User: The target is a bacterial SseB protein N-terminal domain-containing protein.

Target sequence: MDFDQLVAEAQFGQSKTGEHALWKAALTLDRWYFLGAGQDDDVEPMFAQHDGKTHLLAFTDEDRAQAMAEQLEQRSGSRPAILHMDVPDAIDYLRVLDEDGQVAGVHFNNGAHAFGESLVNIIEMSKRYRG

Starting nanobody, numbered sequentially: QVQLVETGGGLVQAGGSLRLSCAASGRTISTFTMAWFRQAPGTEREFVALIDKDGSASYADSVKGRFVISRDNDKNMAYLQMNSLKSEDTAIYYCGAGVAFYGTQNRRAKAFHYWGQGTQVTVSS

The two are predicted to dock like this:
Amino acid sequence: MDFDQLVAEAQFGQSKTGEHALWKAALTLDRWYFLGAGQDDDVEPMFAQHDGKTHLLAFTDEDRAQAMAEQLEQRSGSRPAILHMDVPDAIDYLRVLDEDGQVAGVHFNNGAHAFGESLVNIIEMSKRYRG
Amino acid sequence: QVQLVETGGGLVQAGGSLRLSCAASGRTISTFTMAWFRQAPGTEREFVALIDKDGSASYADSVKGRFVISRDNDKNMAYLQMNSLKSEDTAIYYCGAGVAFYGTQNRRAKAFHYWGQGTQVTVSS
Repeated sequence: MDFDQLVAEAQFGQSKTGEHALWKAALTLDRWYFLGAGQDDDVEPMFAQHDGKTHLLAFTDEDRAQAMAEQLEQRSGSRPAILHMDVPDAIDYLRVLDEDGQVAGVHFNNGAHAFGESLVNIIEMSKRYRG
Repeated sequence: QVQLVETGGGLVQAGGSLRLSCAASGRTISTFTMAWFRQAPGTEREFVALIDKDGSASYADSVKGRFVISRDNDKNMAYLQMNSLKSEDTAIYYCGAGVAFYGTQNRRAKAFHYWGQGTQVTVSS
């Protein structure tokens, strides 16, 4: 699945069909990837600020996560670990974050083809595409 | 949205046994890592045991060989069998549940997002 193309089609057409196709693809993946900081038995995922609000940083595939980890290593000298969850587990994790109230949404793929949405909306869409 | 309730605590003589139960409601535990922690007065909450969603368990060194954690996803239950109890096992025991990244077993309390109210275990000499 080419997420850069899906994002471009959603953005260019201003189409609900394009946005639907993008989120259906993201929510029907086997797993999502994340960047991690910490040691052995104390690993936490990384978050980013977007429009003054905290978002969970996520990736639709491992290669994108590895590319971001390399960029961060070049800037800071320390390479984040690559973490992942099966998507059903990730949705449960979003429910945890929503209950805590400190995280506004998820930001996928960072950069020119990034896309994101609120925790509540992602959880709701997951009921439609994964049941 | 997950509630956990511990039962099975009580007073027991050193060398004895107890079985703690943790009943979950709201959602199935099948996707969670389940854990037991304990806290004695004047101390921080201490890791005791965990069992991941695939059934692999790990234990604090102080309880290895004496305690056994288990889970029954069909009944939405987790258990801690405590044998050969010692006075230093006296504590409030808490059941915790958390969502883990694939292939990890995080023993830190902050890795667990839902907690029960605790059940007291007192071991007399």

Expert: All structures and binding effects described here are predicted, not measured.

User: What do Y102L and R108P do in the nanobody's CDR3? Tyr102 lies against target His84, their backbones hydrogen-bonded, and Arg108 touches target Asp42.

Expert: Together they are predicted to weaken binding greatly. No reliable pose emerges. Proline may distort the loop, but neither substitution can be blamed alone.

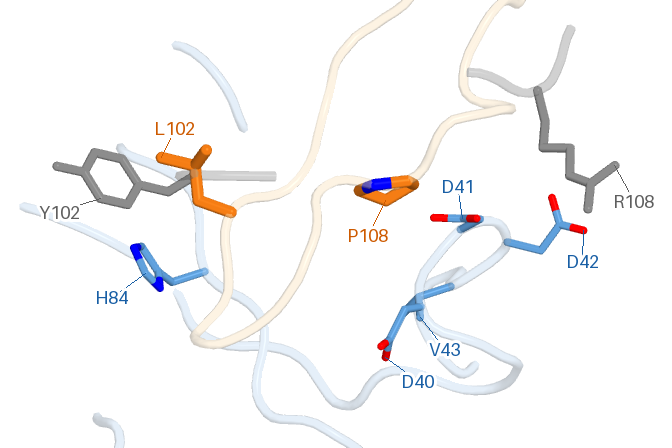
Y102L and R108P near target Asp42 and His84, with old side chains gray, new ones orange and target residues blue. Dashes in these pictures mark polar contacts in a single prediction; the text follows the consensus of the predictions, so the two can differ.

User: What about A100L? Ala100 only grazes target Met85.

Expert: It is computed to be unfavorable. Leucine also just brushes Met85, and binder Phe101 gains contact with target Tyr93. These contacts don't explain the loss.

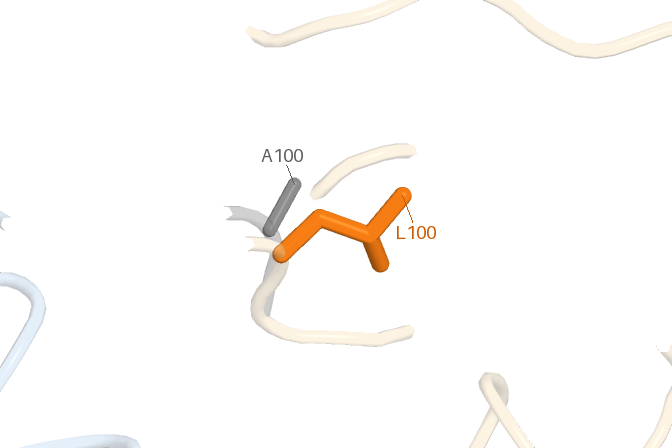
A100L in the binder's CDR3.

User: And N106Y, where Asn106 rests against target Asp41?

Expert: This variant is expected to be a much weaker binder. Tyr106 makes no lasting contact, although binder Phe101 and Thr104 now reach target Tyr93 and Val43, respectively. The ring may be too bulky to settle beside Asp41.

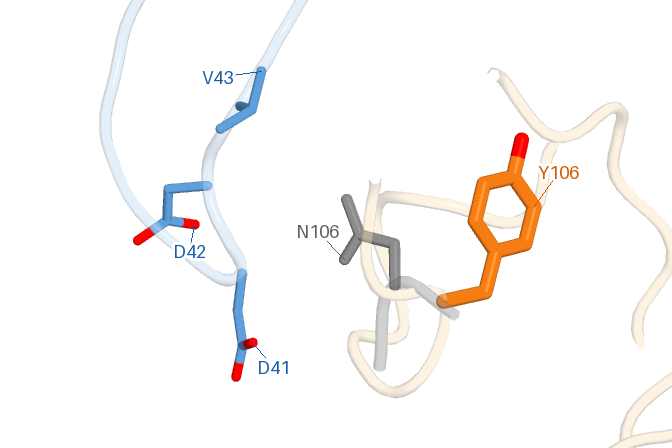
N106Y near target Asp41, Asp42 and Val43.

User: How do T31S, T104I and A111K fare? Thr31 in CDR1 hydrogen-bonds to target Asp92; the other two, in CDR3, have no consistent partner.

Expert: They are predicted to strengthen binding, and this variant becomes the parent. Ser31 nestles against target Asp89 and Asp92, hydrogen-bonding to both. Lys111 forms salt bridges with target Asp42 and Glu44 and a hydrogen bond to Val43's backbone, while Ile104 finds no steady partner. Binder Phe101 gains target Tyr93, and binder Lys110 stops packing against Glu44. A positive charge by the acidic loop and a compact hydroxyl by the helix plausibly help, but their effects aren't separated.

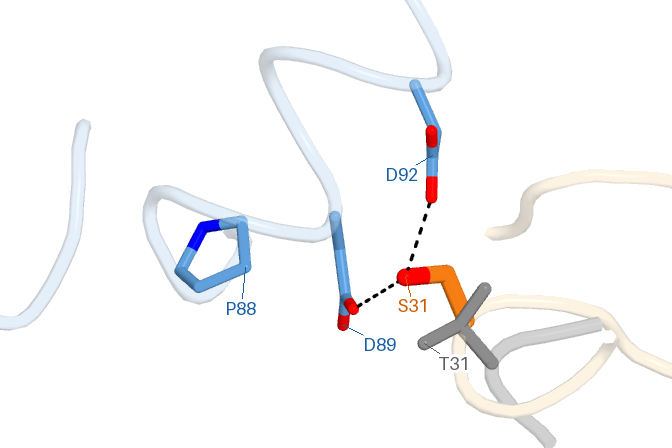
T31S near target Pro88, Asp89 and Asp92.

User: What happens with S31M and F101V? Ser31 holds those two aspartates, and Phe101 sits among target Phe34, Pro45, Leu83, Met85 and Tyr93.

Expert: The pair is predicted to destabilize the complex severely, leaving no dependable pose. Valine probably underfills the hydrophobic patch, and methionine lacks serine's hydroxyl; either could be responsible.

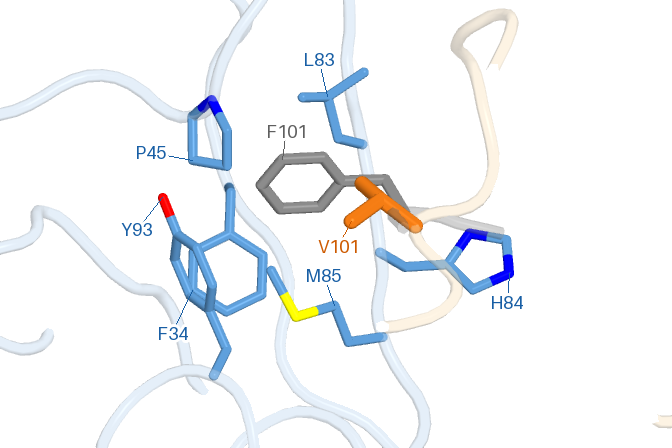
F101V among target Phe34, Pro45, Leu83, Met85 and Tyr93.

User: And V99I, Y102N and Y114H? Val99 touches target Met85, Asp92 and Tyr93, and Tyr102 pairs with target His84. Tyr114 leans on target Val96 and Glu99, hydrogen-bonding to the latter.

Expert: This combination is predicted to impair binding. Ile99 keeps the same partners, and Asn102 retains the backbone bond while adding hydrogen bonds to target His84 and Asp86. His114 scarcely reaches Val96 or Glu99, making it a plausible culprit.

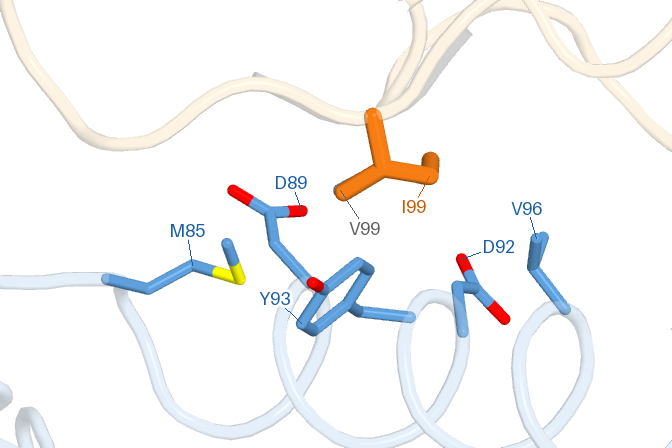
V99I near target Met85, Asp92 and Tyr93.

User: Suppose Y102N comes with R27E and Y114K instead? The tyrosines start with the same contacts, and Arg27 in CDR1 forms a salt bridge with target Asp92 while lying against target Arg95.

Expert: That variant is expected to be a weaker binder than the parent. Asn102 again adds its hydrogen bonds, but Glu27 loses touch with the target, and Lys114 trades the ring's contacts for a salt bridge with target Glu99. Repulsion from Asp92, lost aromatic packing or both may account for it.

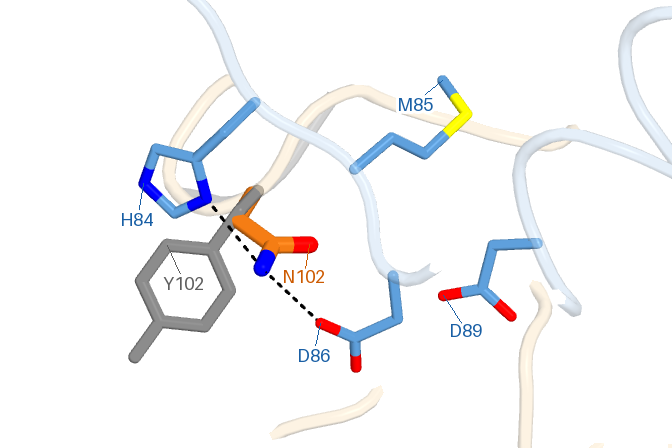
Y102N near target His84 and Asp86.

User: What does N106T do? In this parent, Asn106 only skims target Asp41.

Expert: It is predicted to improve binding and is carried forward. Thr106 fits against Asp41 and hydrogen-bonds to its backbone, while the backbone of binder Arg107 gains a bond to the same residue. A short, branched polar side chain seems to suit this spot better than asparagine or tyrosine.

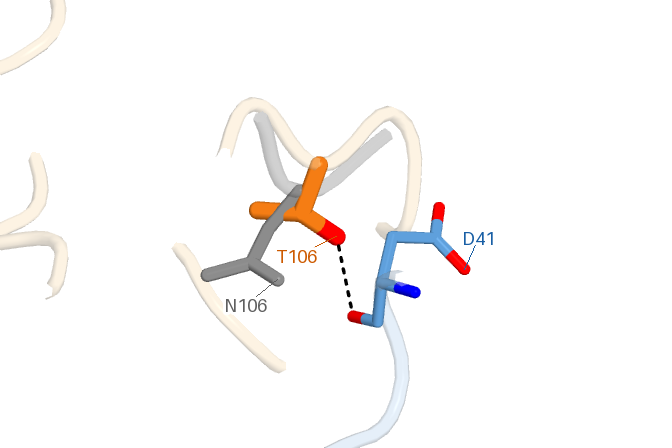
N106T beside target Asp41.

User: What about G98R and F112Y? Neither CDR3 residue has a persistent target contact.

Expert: The pair is predicted to stabilize the complex, giving a new parent. Neither new side chain engages the target steadily, but binder Ile104 now packs against target Leu83, and binder Lys111 against target Glu44. The effect may be indirect, through the shape of CDR3, and could come from either substitution or both.

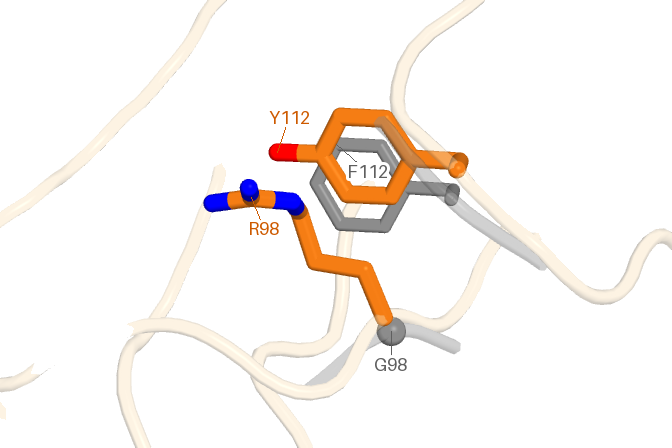
G98R and F112Y in the binder's CDR3.

User: And K110L? Lys110 makes only glancing contact with target Asp42.

Expert: Predicted binding is essentially unchanged, so the parent stays. Leu110 has no regular partner. The lysine is probably dispensable because binder Lys111 already serves the acidic loop.

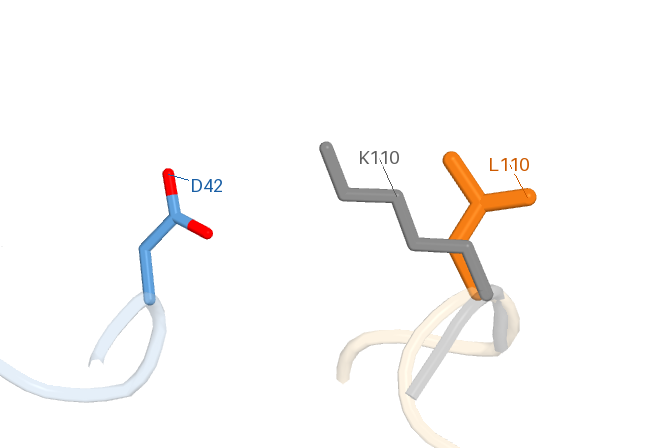
K110L near target Asp42.

User: How do R108P and H113L fare? Arg108 now lies against target Asp41 and Asp42, with salt bridges to both, and His113 touches target Val96.

Expert: They are computed to be highly unfavorable, and the binder cannot be placed with confidence. Both variants containing Pro108 behave this way, which casts suspicion on proline's rigid backbone, though it is never tested alone.

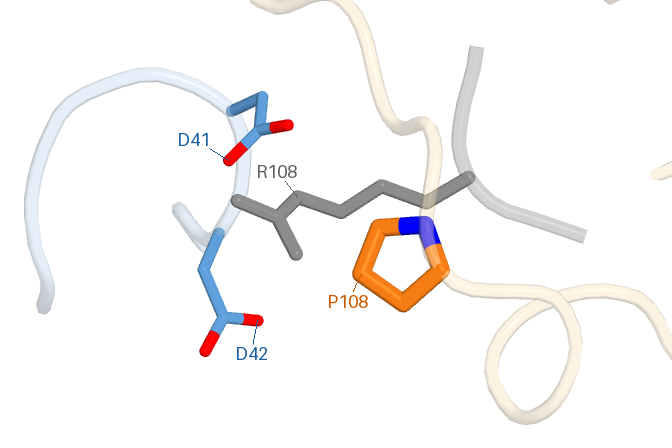
R108P near target Asp41 and Asp42.

User: What of Y102F with K110T? Tyr102 pairs with target His84, and Lys110 brushes target Asp42.

Expert: The computed effect is about neutral, and neither is kept. Phe102 preserves the packing and backbone bond, while Thr110 makes no steady contact. The tyrosine hydroxyl appears unnecessary.

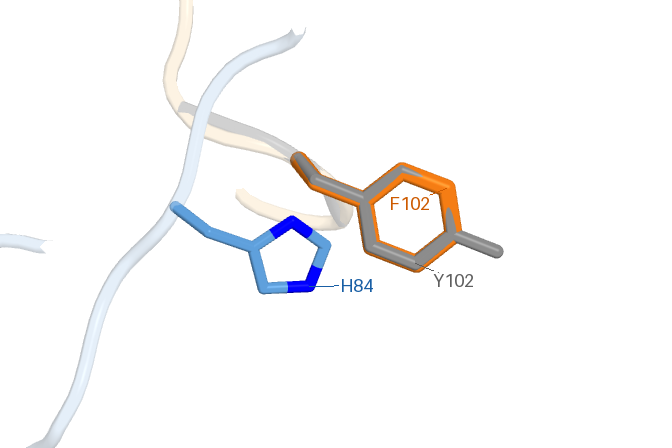
Y102F beside target His84.

User: And Y102N alone, replacing the ring that rests on target His84?

Expert: It is expected to bind about as well as the parent, which is retained. Asn102 keeps the backbone bond and packing and adds hydrogen bonds to target His84 and Asp86, while binder Arg108 loses its salt bridge with target Asp42. Gains and losses may cancel. This suggests that the accompanying substitutions hurt the earlier Asn102 variants, although their parent differs.

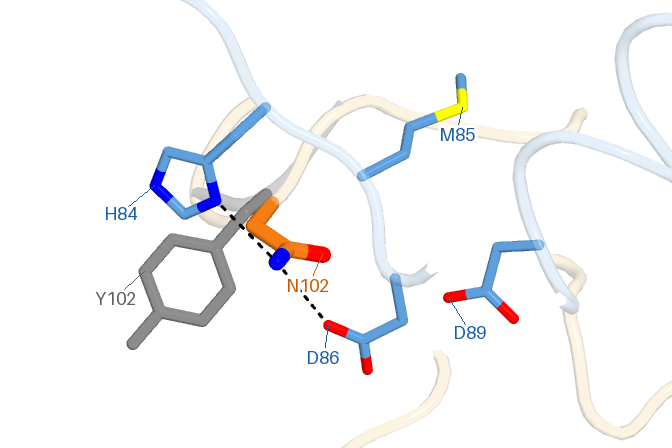
Y102N near target His84, Met85 and Asp86.

User: What happens with S31Y, Y102F and Y114V? On the target, Ser31 bonds to Asp89 and Asp92, Tyr102 pairs with His84, and Tyr114 covers Val96 and Glu99.

Expert: The trio is predicted to impair binding sharply, with no trustworthy pose. Since Phe102 is tolerated elsewhere, crowding at binder position 31 or lost packing at 114 seems the likelier cause.

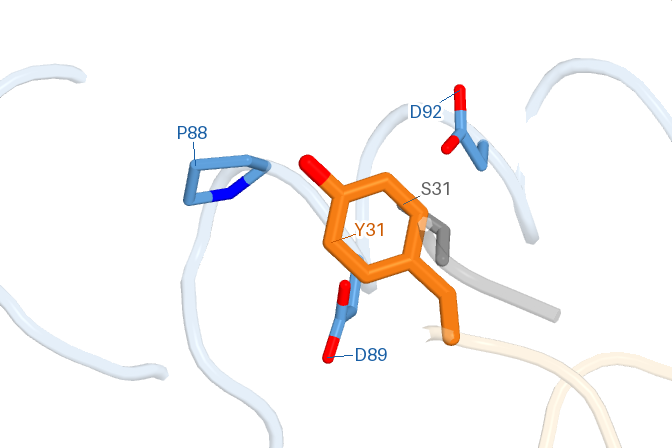
S31Y near target Pro88, Asp89 and Asp92.

User: And R108Q, given Arg108's salt bridges with target Asp41 and Asp42?

Expert: Little change in binding is predicted, and the parent stands. Gln108 hydrogen-bonds to Asp41, including its backbone, and still touches Asp42. Neutral hydrogen bonds can apparently replace the charge here.

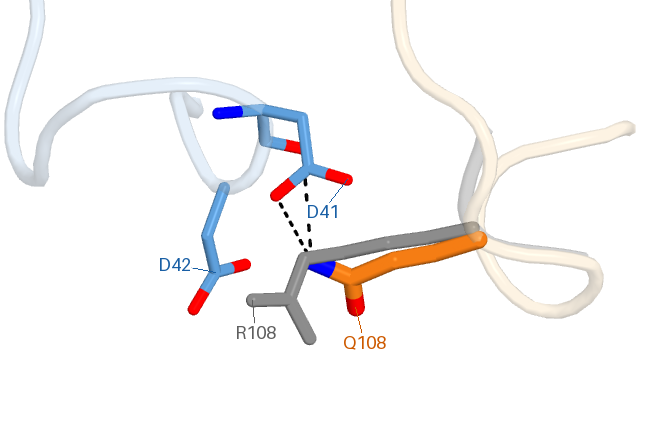
R108Q near target Asp41 and Asp42.

User: Which design is best overall?

Expert: The one carrying T31S, G98R, T104I, N106T, A111K and F112Y. It is expected to be a much stronger binder than the start, and its interface is predicted with confidence.

Its sequence: QVQLVETGGGLVQAGGSLRLSCAASGRTISSFTMAWFRQAPGTEREFVALIDKDGSASYADSVKGRFVISRDNDKNMAYLQMNSLKSEDTAIYYCGARVAFYGIQTRRAKKYHYWGQGTQVTVSS

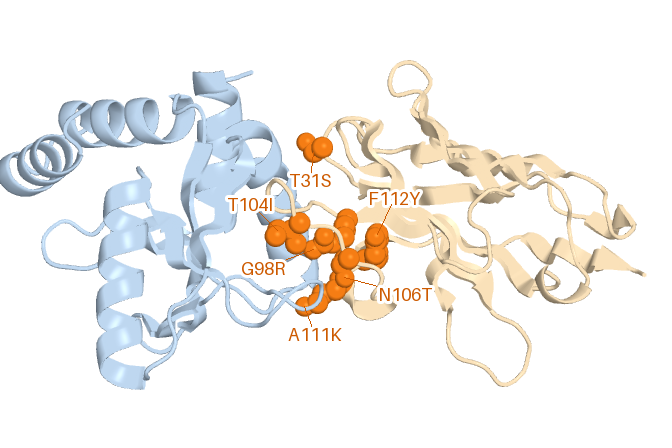
The final complex, with the target pale blue, the binder pale orange and side chains that differ from the start as orange spheres.

User: What does this target want from a binder?

Expert: The predictions favor a hydrophobic center with polar partners for the surrounding acidic residues. Binder Phe101 supplies a large ring for the patch around target Phe34, Leu83, Met85 and Tyr93, supported by binder Val99 and Ile104. Binder position 102 pairs with target His84 through its backbone and accepts tyrosine, phenylalanine or asparagine.

Along the target's helix, the favored binder offers a small Ser31 and positive Arg27 and Lys53 to Asp89 and Asp92. Its His113 and Tyr114 rings cover target Val96, with Tyr114 also bonding to target Glu99. At the target's acidic loop, the predictions favor a compact binder Thr106, a positive Lys111, and arginine or glutamine at 108, while 110 is permissive. The binder's Arg98 and Tyr112 are favored as a pair despite lacking steady target contact.

They argue against leucine at binder position 100 and tyrosine at 106. Less certainly, because these substitutions come in combinations, they disfavor proline at 108, bulk at 31, a negative charge at 27, and replacing Phe101 or Tyr114 with smaller or nonaromatic side chains.